Engineer: The target is a type II toxin-antitoxin system death-on-curing family toxin: MAGDNSGELWYPTVADVITIHDDILNEYPDAEPGIRNREDIAFALEFIREGHFGERPRTIHKKAYHLLRLLTANHPFVDGNKRTALDTTATFYFFNGYDFRFDDEVREILQQFASDVSAVEQTDVVDYLEATTEPIDVEEIVQQWRDGLIETGVEKFNEFSEDANGEEG

The starting nanobody, numbered sequentially along its chain, is: QVQLQESGGGLVQAGGSLRLSCAASGSIFRVYVMGWYRQAPGKEREFVAAIDILGLAVYADSVKGRFTISRDNAKNTVYLQMNSLKPEDTAVYYCAVEVYRGGRSTYWGQGTQVTVSS

Structure prediction before any mutation:
């Protein structure tokens, strides 16, 4: 089914992408900080939301492909472009109800985007993204939190949520 | 301000080829997308082809396989190689570009006539 779900999706903001990048740099002290071109980030986000010249990516996987391509190959940051593109794309999937379970192949794809974007076939990457994403199973996630409840405030948070849902009836 | 200069239009026999060029100049930093639309007499302007700053091209179905879009980022110039031309390709071809300076701005050329005779 050719679903056009662009109007119903959550999209990161430029600030979200920069925050993700900053978090990456905090984990990797050898990486050089800095934004080379903020407009590259804005363009990538607007492109996946609205497209250009009447052509826009219509599925979440095509949107994710362009997000990876534009954030990696345009090099909007001094360093950390591949990891920022990956984490941004995973975040985009997650907030839209998908679990992006990438493997080592994604490293090859990102390296190709960074070195020779013209060598990357769009259909191959979209097929990869489709094969490595799954709808999030909310019940399974809740069960995993329950298994770890003693270690955190998760039990108290869940009790608050259950109370809020039950009060109105 | 962005100025667009189109060239390469003209009269050609069916089955022939033409190459359109469009150079963008002026106060521009990066041209993120460049492309072409066309408008035949009595018809609405329609999308033909576009190419982004990284070389990803998209084509209207009616020209796929016959037209090739390319760009030279150093010259801010986009090209449309039109092969196997048909009389129905007759139109004024308009260059368009997108730039990004705090928001998307689209600029249009004046158009160049392409006429394909039987």
């Amino acid at each position: 089914m050719a679903g056009d779900n662009s109007g119903e999706l959550w999209y990161p903001t430029v600030a979200d992408v920069i925050t993700i990048h900053d978090d990456i740099l905090n984990e990797y002290p050898d990486a050089e900080p800095g934004i080379r071109n903020r407009e590259d980030i804005a363009f990538a986000l607007e492109f996946i939301r609205e497209g250009h010249f009447g052509e826009r990516p219509r599925t979440i996987h095509k949107k994710a492909y362009h997000l990876l391509r534009l954030l990696t190959a345009n090099h909007p940051f001094v360093d950390g472009n591949k990891r920022t593109a990956l984490d941004t794309t995973a975040t985009f999937y997650f907030f839209n109800g998908y679990d992006f379970r990438f493997d080592d192949e994604v490293r090859e794809i990102l390296q190709q985007f960074a070195s020779d974007v013209s060598a990357v076939e769009q259909t191959d990457v979209v097929d990869y993204l489709e094969a490595t994403t799954e709808p999030i199973d909310v019940e399974e996630i809740v069960q995993q939190w329950r298994d770890g409840l003693i270690e955190t405030g998760v039990e108290k948070f869940n009790e608050f949520s259950e109370d809020a849902n039950g009060e109105e009836g | 301000q962005v100025q667009l200069q189109e060239s390469g239009g003209g009269l050609v026999q069916a089955g022939g080829s033409l190459r359109l060029s469009c150079a963008a100049s002026g106060s521009i930093f990066r041209v993120y997308v460049m492309g072409w639309y066309r408008q035949a007499p009595g018809k609405e302007r329609e999308f033909v082809a576009a190419i982004d700053i990284l070389g990803l091209a998209v084509y209207a179905d009616s020209v796929k396989g016959r037209f090739t879009i390319s760009r030279d980022n150093a010259k801010n110039t986009v090209y449309l190689q039109m092969n196997s031309l048909k009389p129905e390709d007759t139109a004024v071809y308009y260059c368009a570009v997108e730039v990004y300076r705090g928001g998307r701005s689209t600029y249009w050329g004046q158009g160049t006539q392409v006429t394909v005779s039987s």

Analyst: Every structure and binding verdict here comes from computation, not experiment.

Engineer: The first variant pairs Leu56Glu in CDR2 with Tyr100Thr in CDR3. The leucine lies against target Arg69, the tyrosine against target Glu39, Ala42, Phe43 and Glu46. What happens?

Analyst: Predicted binding is much weaker, and no reliable complex emerges. Both substitutions remove nonpolar surface, so either could be responsible.

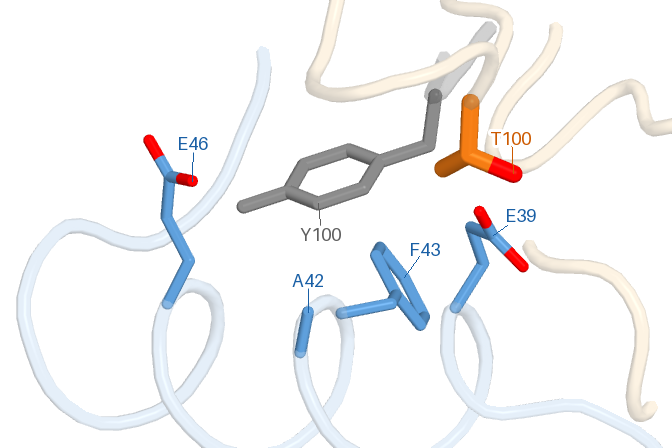
Tyr100Thr beside target Glu39, Ala42, Phe43 and Glu46, with the old side chain gray, the new one orange and target residues blue. Dashes in these pictures mark polar contacts in a single prediction; the text follows the consensus of the predictions, so the two can differ.

Engineer: What about Leu54Tyr? This CDR2 leucine nestles among target Arg69, Leu70, Ala73 and Asn74.

Analyst: It is predicted to bind worse, with no dependable placement. That helical patch may lack room for an aromatic ring.

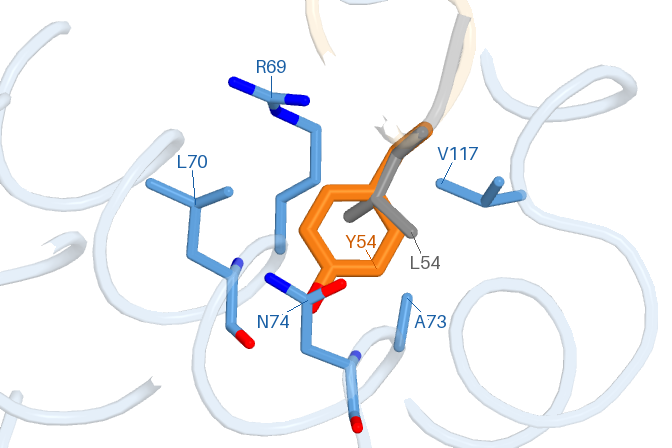
Leu54Tyr with target Arg69, Leu70, Ala73 and Asn74.

Engineer: And Gly35Arg in CDR1, where the glycine just grazes target Phe53?

Analyst: It is far less likely to bind, by the model, which cannot settle on an arrangement. A long, charged side chain probably crowds the space Phe53 occupies.

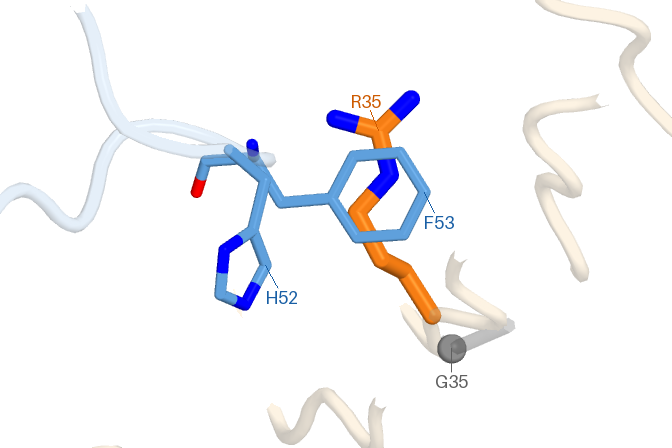
Gly35Arg near target His52 and Phe53.

Engineer: Next come Ala50Tyr in CDR2 and Glu98Met in CDR3. Both original residues touch target Phe53, and the glutamate also meets target His52.

Analyst: Predicted binding is greatly reduced and the docking is uncertain. Tyrosine may overfill the space around Phe53, though methionine's share is unknown.

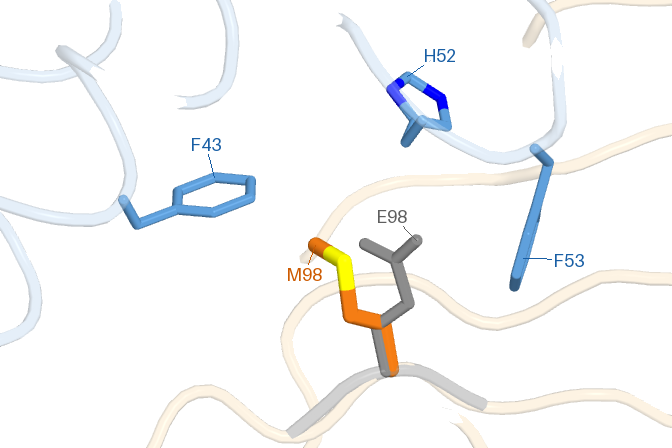
Glu98Met with target Phe43, His52 and Phe53.

Engineer: How do Arg30Lys and Tyr100Lys fare? The CDR1 arginine forms a salt bridge with target Asp40, and the tyrosine covers the patch around target Phe43.

Analyst: The pair is predicted to bind far more weakly, without a trustworthy complex. Position 30 keeps its charge, so I suspect Lys100, whose charged tip may suit Ala42 and Phe43 poorly despite the nearby glutamates.

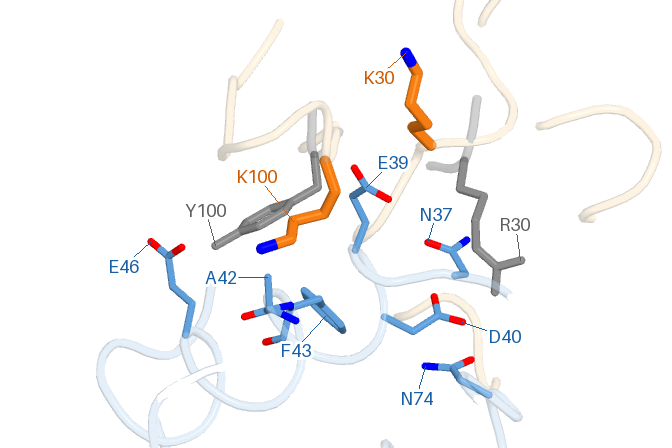
Tyr100Lys and Arg30Lys with target Glu39, Asp40, Phe43 and Glu46.

Engineer: What does Val58Asn do? That CDR2 valine rests against target Glu55.

Analyst: Predicted binding is much stronger, and this variant becomes the incumbent. Asn58 still touches Glu55, while the nanobody's framework Phe47 shifts from target Glu55 to Gly54. A polar amide plausibly suits an acidic neighbor better than valine does, though no new hydrogen bond appears.

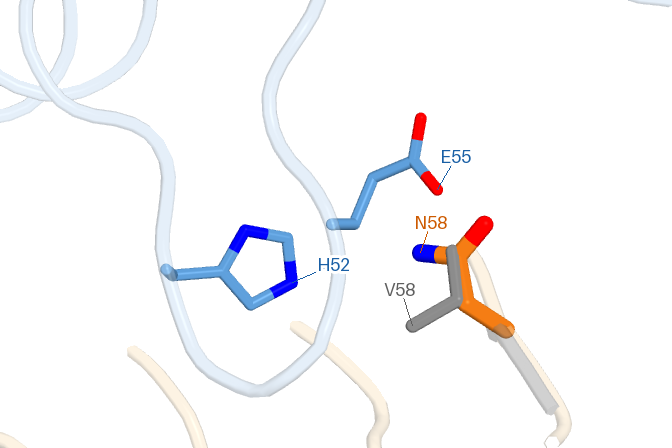
Val58Asn beside target His52 and Glu55.

Engineer: On that background, take Leu56Glu with Arg104Tyr. The leucine contacts target Arg69, while the CDR3 arginine leans on target Glu46 and hydrogen-bonds to the backbone of target Gly51.

Analyst: This one is predicted to bind far worse, and it docks differently. Glu56 has no stable partner, while Tyr104 hydrogen-bonds to target Asp99 and touches target Ile141. Losing the arginine's grip may release the original site, but the substitutions cannot be separated.

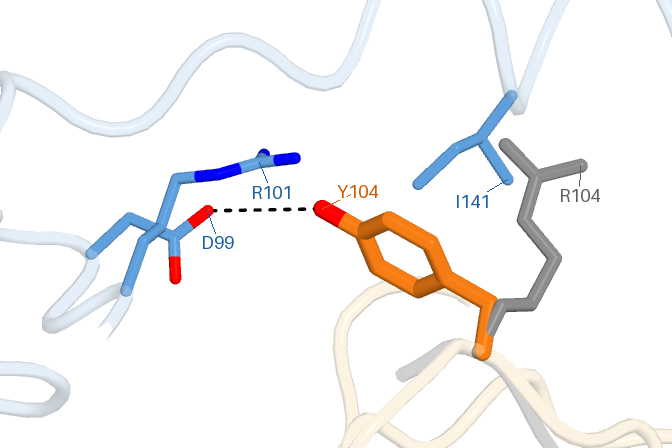
Arg104Tyr with target Asp99, Arg101 and Ile141.

Engineer: Consider Tyr32Asn with Ala96Asn. The CDR1 tyrosine lies against target Glu39, Asp40 and Phe43, hydrogen-bonding to Asp40's side chain and backbone. The CDR3 alanine touches target Phe53.

Analyst: By the model, it is much less likely to bind, and its position is unresolved. Asn32 probably cannot match the ring's reach, and Asn96 puts a polar group by Phe53. Either could hurt.

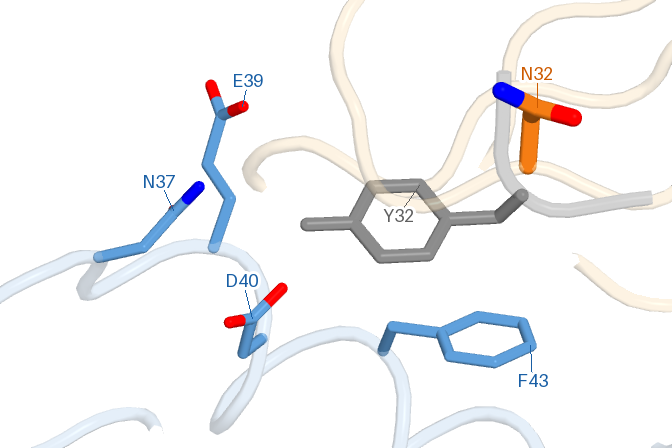
Tyr32Asn with target Glu39, Asp40 and Phe43.

Engineer: What of Val97Tyr and Tyr100Met, both in CDR3? The valine only brushes target Phe53, and the incumbent's tyrosine contacts target Phe43 and Glu46.

Analyst: Predicted binding is sharply reduced, with no convincing complex. A bulky residue at 97 might distort the loop, while methionine at least stays nonpolar, but this pair cannot assign the cause.

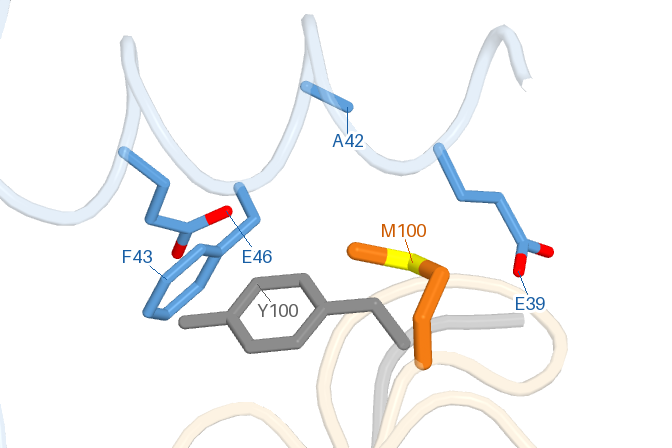
Tyr100Met with target Glu39, Ala42, Phe43 and Glu46.

Engineer: And Tyr100Thr alone, replacing that same ring against target Phe43 and Glu46?

Analyst: It is predicted to bind much more weakly and finds no reliable placement. So this substitution is damaging by itself, probably because threonine is too short to cover the patch.

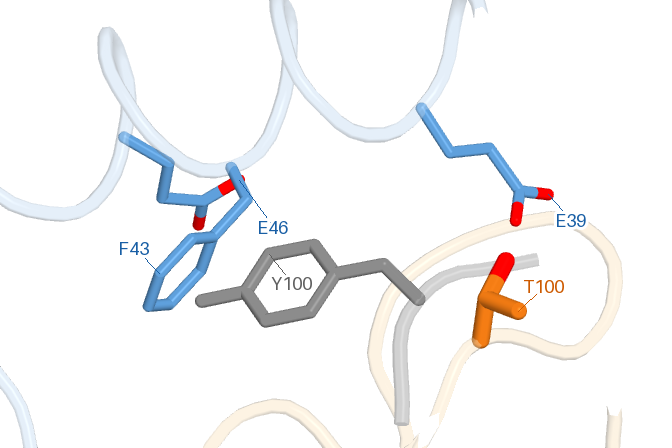
Tyr100Thr beside target Glu39, Phe43 and Glu46.

Engineer: How about Arg104His, at the arginine touching target Glu46 and the Gly51 backbone?

Analyst: Predicted binding is far weaker. The nanobody relocates, with His104 against target Phe94 and Ile150. Like tyrosine, histidine lacks arginine's flexible reach and dependable positive charge, which this acidic site seems to need.

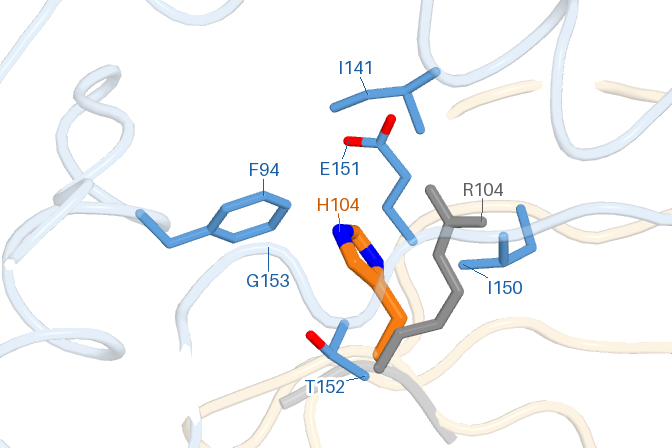
Arg104His with target Phe94, Ile141 and Ile150.

Engineer: Now Phe29Leu with Arg30Lys, in CDR1. The phenylalanine has no lasting target contact. The incumbent's arginine forms a salt bridge with target Asp40 and a hydrogen bond with target Asn74.

Analyst: This variant is predicted to bind better and becomes the incumbent. Lys30 keeps the salt bridge but drops the hydrogen bond, and Leu29 stays off the target. The contacts don't explain the gain, but lysine's acceptance here points further toward Lys100 in the earlier pairing.

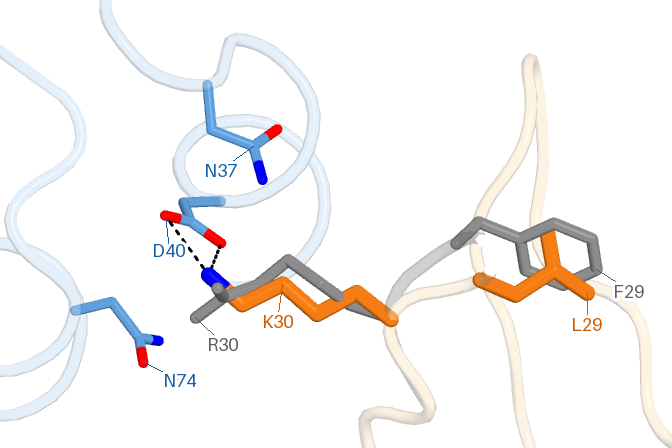
Arg30Lys and Phe29Leu with target Asn37, Asp40 and Asn74.

Engineer: What follows from Asp52Thr with Asn58Val? The CDR2 aspartate makes a salt bridge with target Arg69, and the asparagine touches target Glu55.

Analyst: The model finds it far less likely to bind, and places it elsewhere. Thr52 skims target Val142, while Val58 meets target Val142 and Arg146. Removing a charge pair and undoing the earlier gain at 58 probably both contribute.

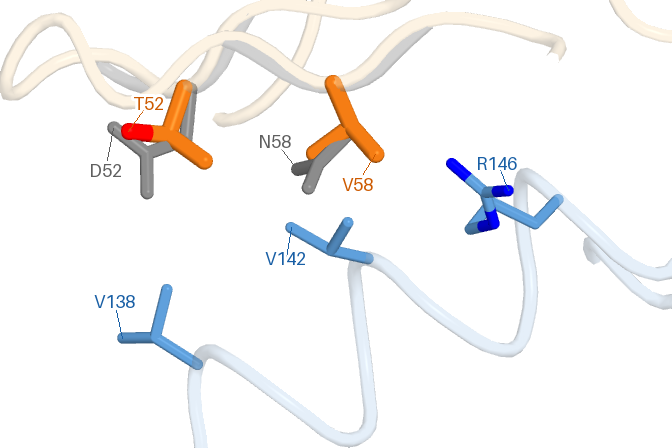
Asn58Val and Asp52Thr with target Val138, Val142 and Arg146.

Engineer: And Asn58Gly with Arg104Tyr? The asparagine sits on target Glu55. The arginine has a salt bridge to target Glu46 and its hydrogen bond to the Gly51 backbone.

Analyst: It is predicted to bind much worse, with no clear docking. Glycine offers Glu55 no side chain, and tyrosine cannot form the salt bridge, so both are plausible causes.

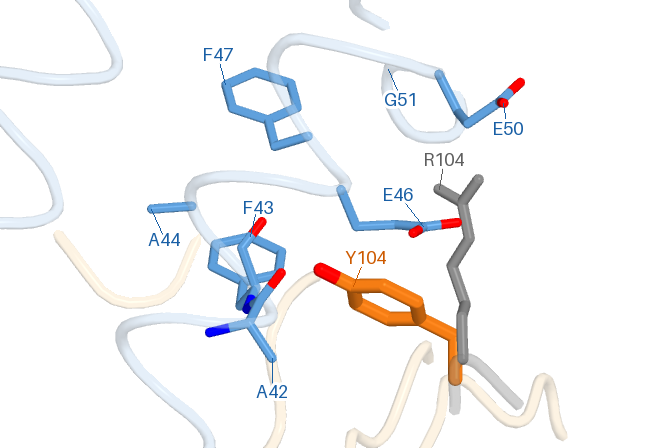
Arg104Tyr with target Glu46, Glu50 and Gly51.

Engineer: What about Ile28Thr with Tyr100Met? The CDR1 isoleucine makes no consistent target contact, and the tyrosine now touches target Glu39, Ala42 and Glu46.

Analyst: Predicted binding is improved, giving a new incumbent. Met100 contacts target Glu39, Ala42 and Phe43, Thr28 stays clear of the target, and the nanobody's Glu98 loses target His52. Flexible, nonpolar methionine may fit this patch well, although the gain could come from either substitution. Its acceptance suggests that Val97Tyr caused the earlier loss.

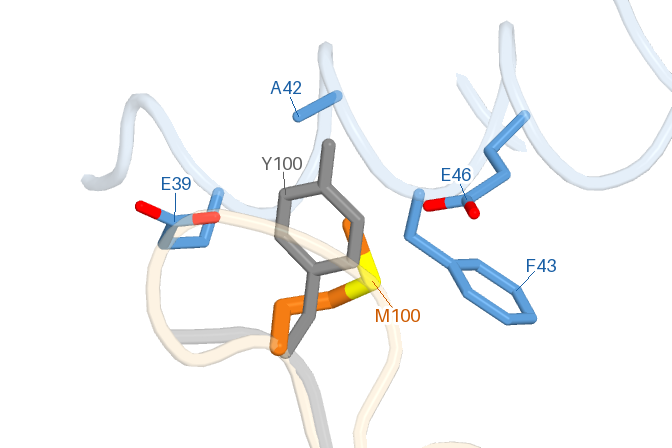
Tyr100Met against target Glu39, Ala42, Phe43 and Glu46.

Engineer: Which design is best overall?

Analyst: This incumbent, carrying Ile28Thr, Phe29Leu, Arg30Lys, Val58Asn and Tyr100Met. It is predicted to bind far better than the start, through a confidently modelled interface: QVQLQESGGGLVQAGGSLRLSCAASGSTLKVYVMGWYRQAPGKEREFVAAIDILGLANYADSVKGRFTISRDNAKNTVYLQMNSLKPEDTAVYYCAVEVMRGGRSTYWGQGTQVTVSS

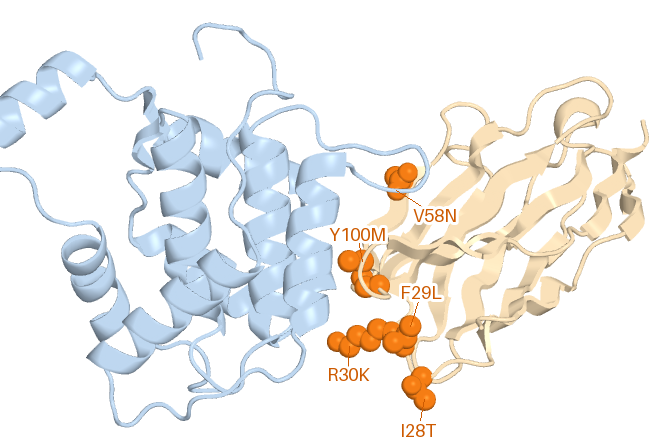
The final complex, with the target pale blue, the nanobody pale orange and side chains that differ from the start as orange spheres.

Engineer: What does this target want from a binder?

Analyst: The predictions favor a snug, largely nonpolar cradle for target Phe53, formed by the nanobody's Val33, Tyr37, Phe47, Ala50, Ala96, Glu98 and Thr106. Around it they favor complementary charges: Lys30 or Arg30 for target Asp40, Asp52 for target Arg69, and Arg104 for target Glu46 and Glu50, with a hydrogen bond to the Gly51 backbone.

They also favor Tyr32 against target Asp40 and Phe43, leucines at 54 and 56 by target Arg69, polar Asn58 beside target Glu55, and a sizable uncharged residue at 100, methionine or tyrosine. They argue against arginine at 35, tyrosine at 54, threonine at 100 and replacing Arg104 with a ring. Added bulk at 50 or 97 and lysine at 100 also look unfavorable, though that evidence comes only from paired substitutions.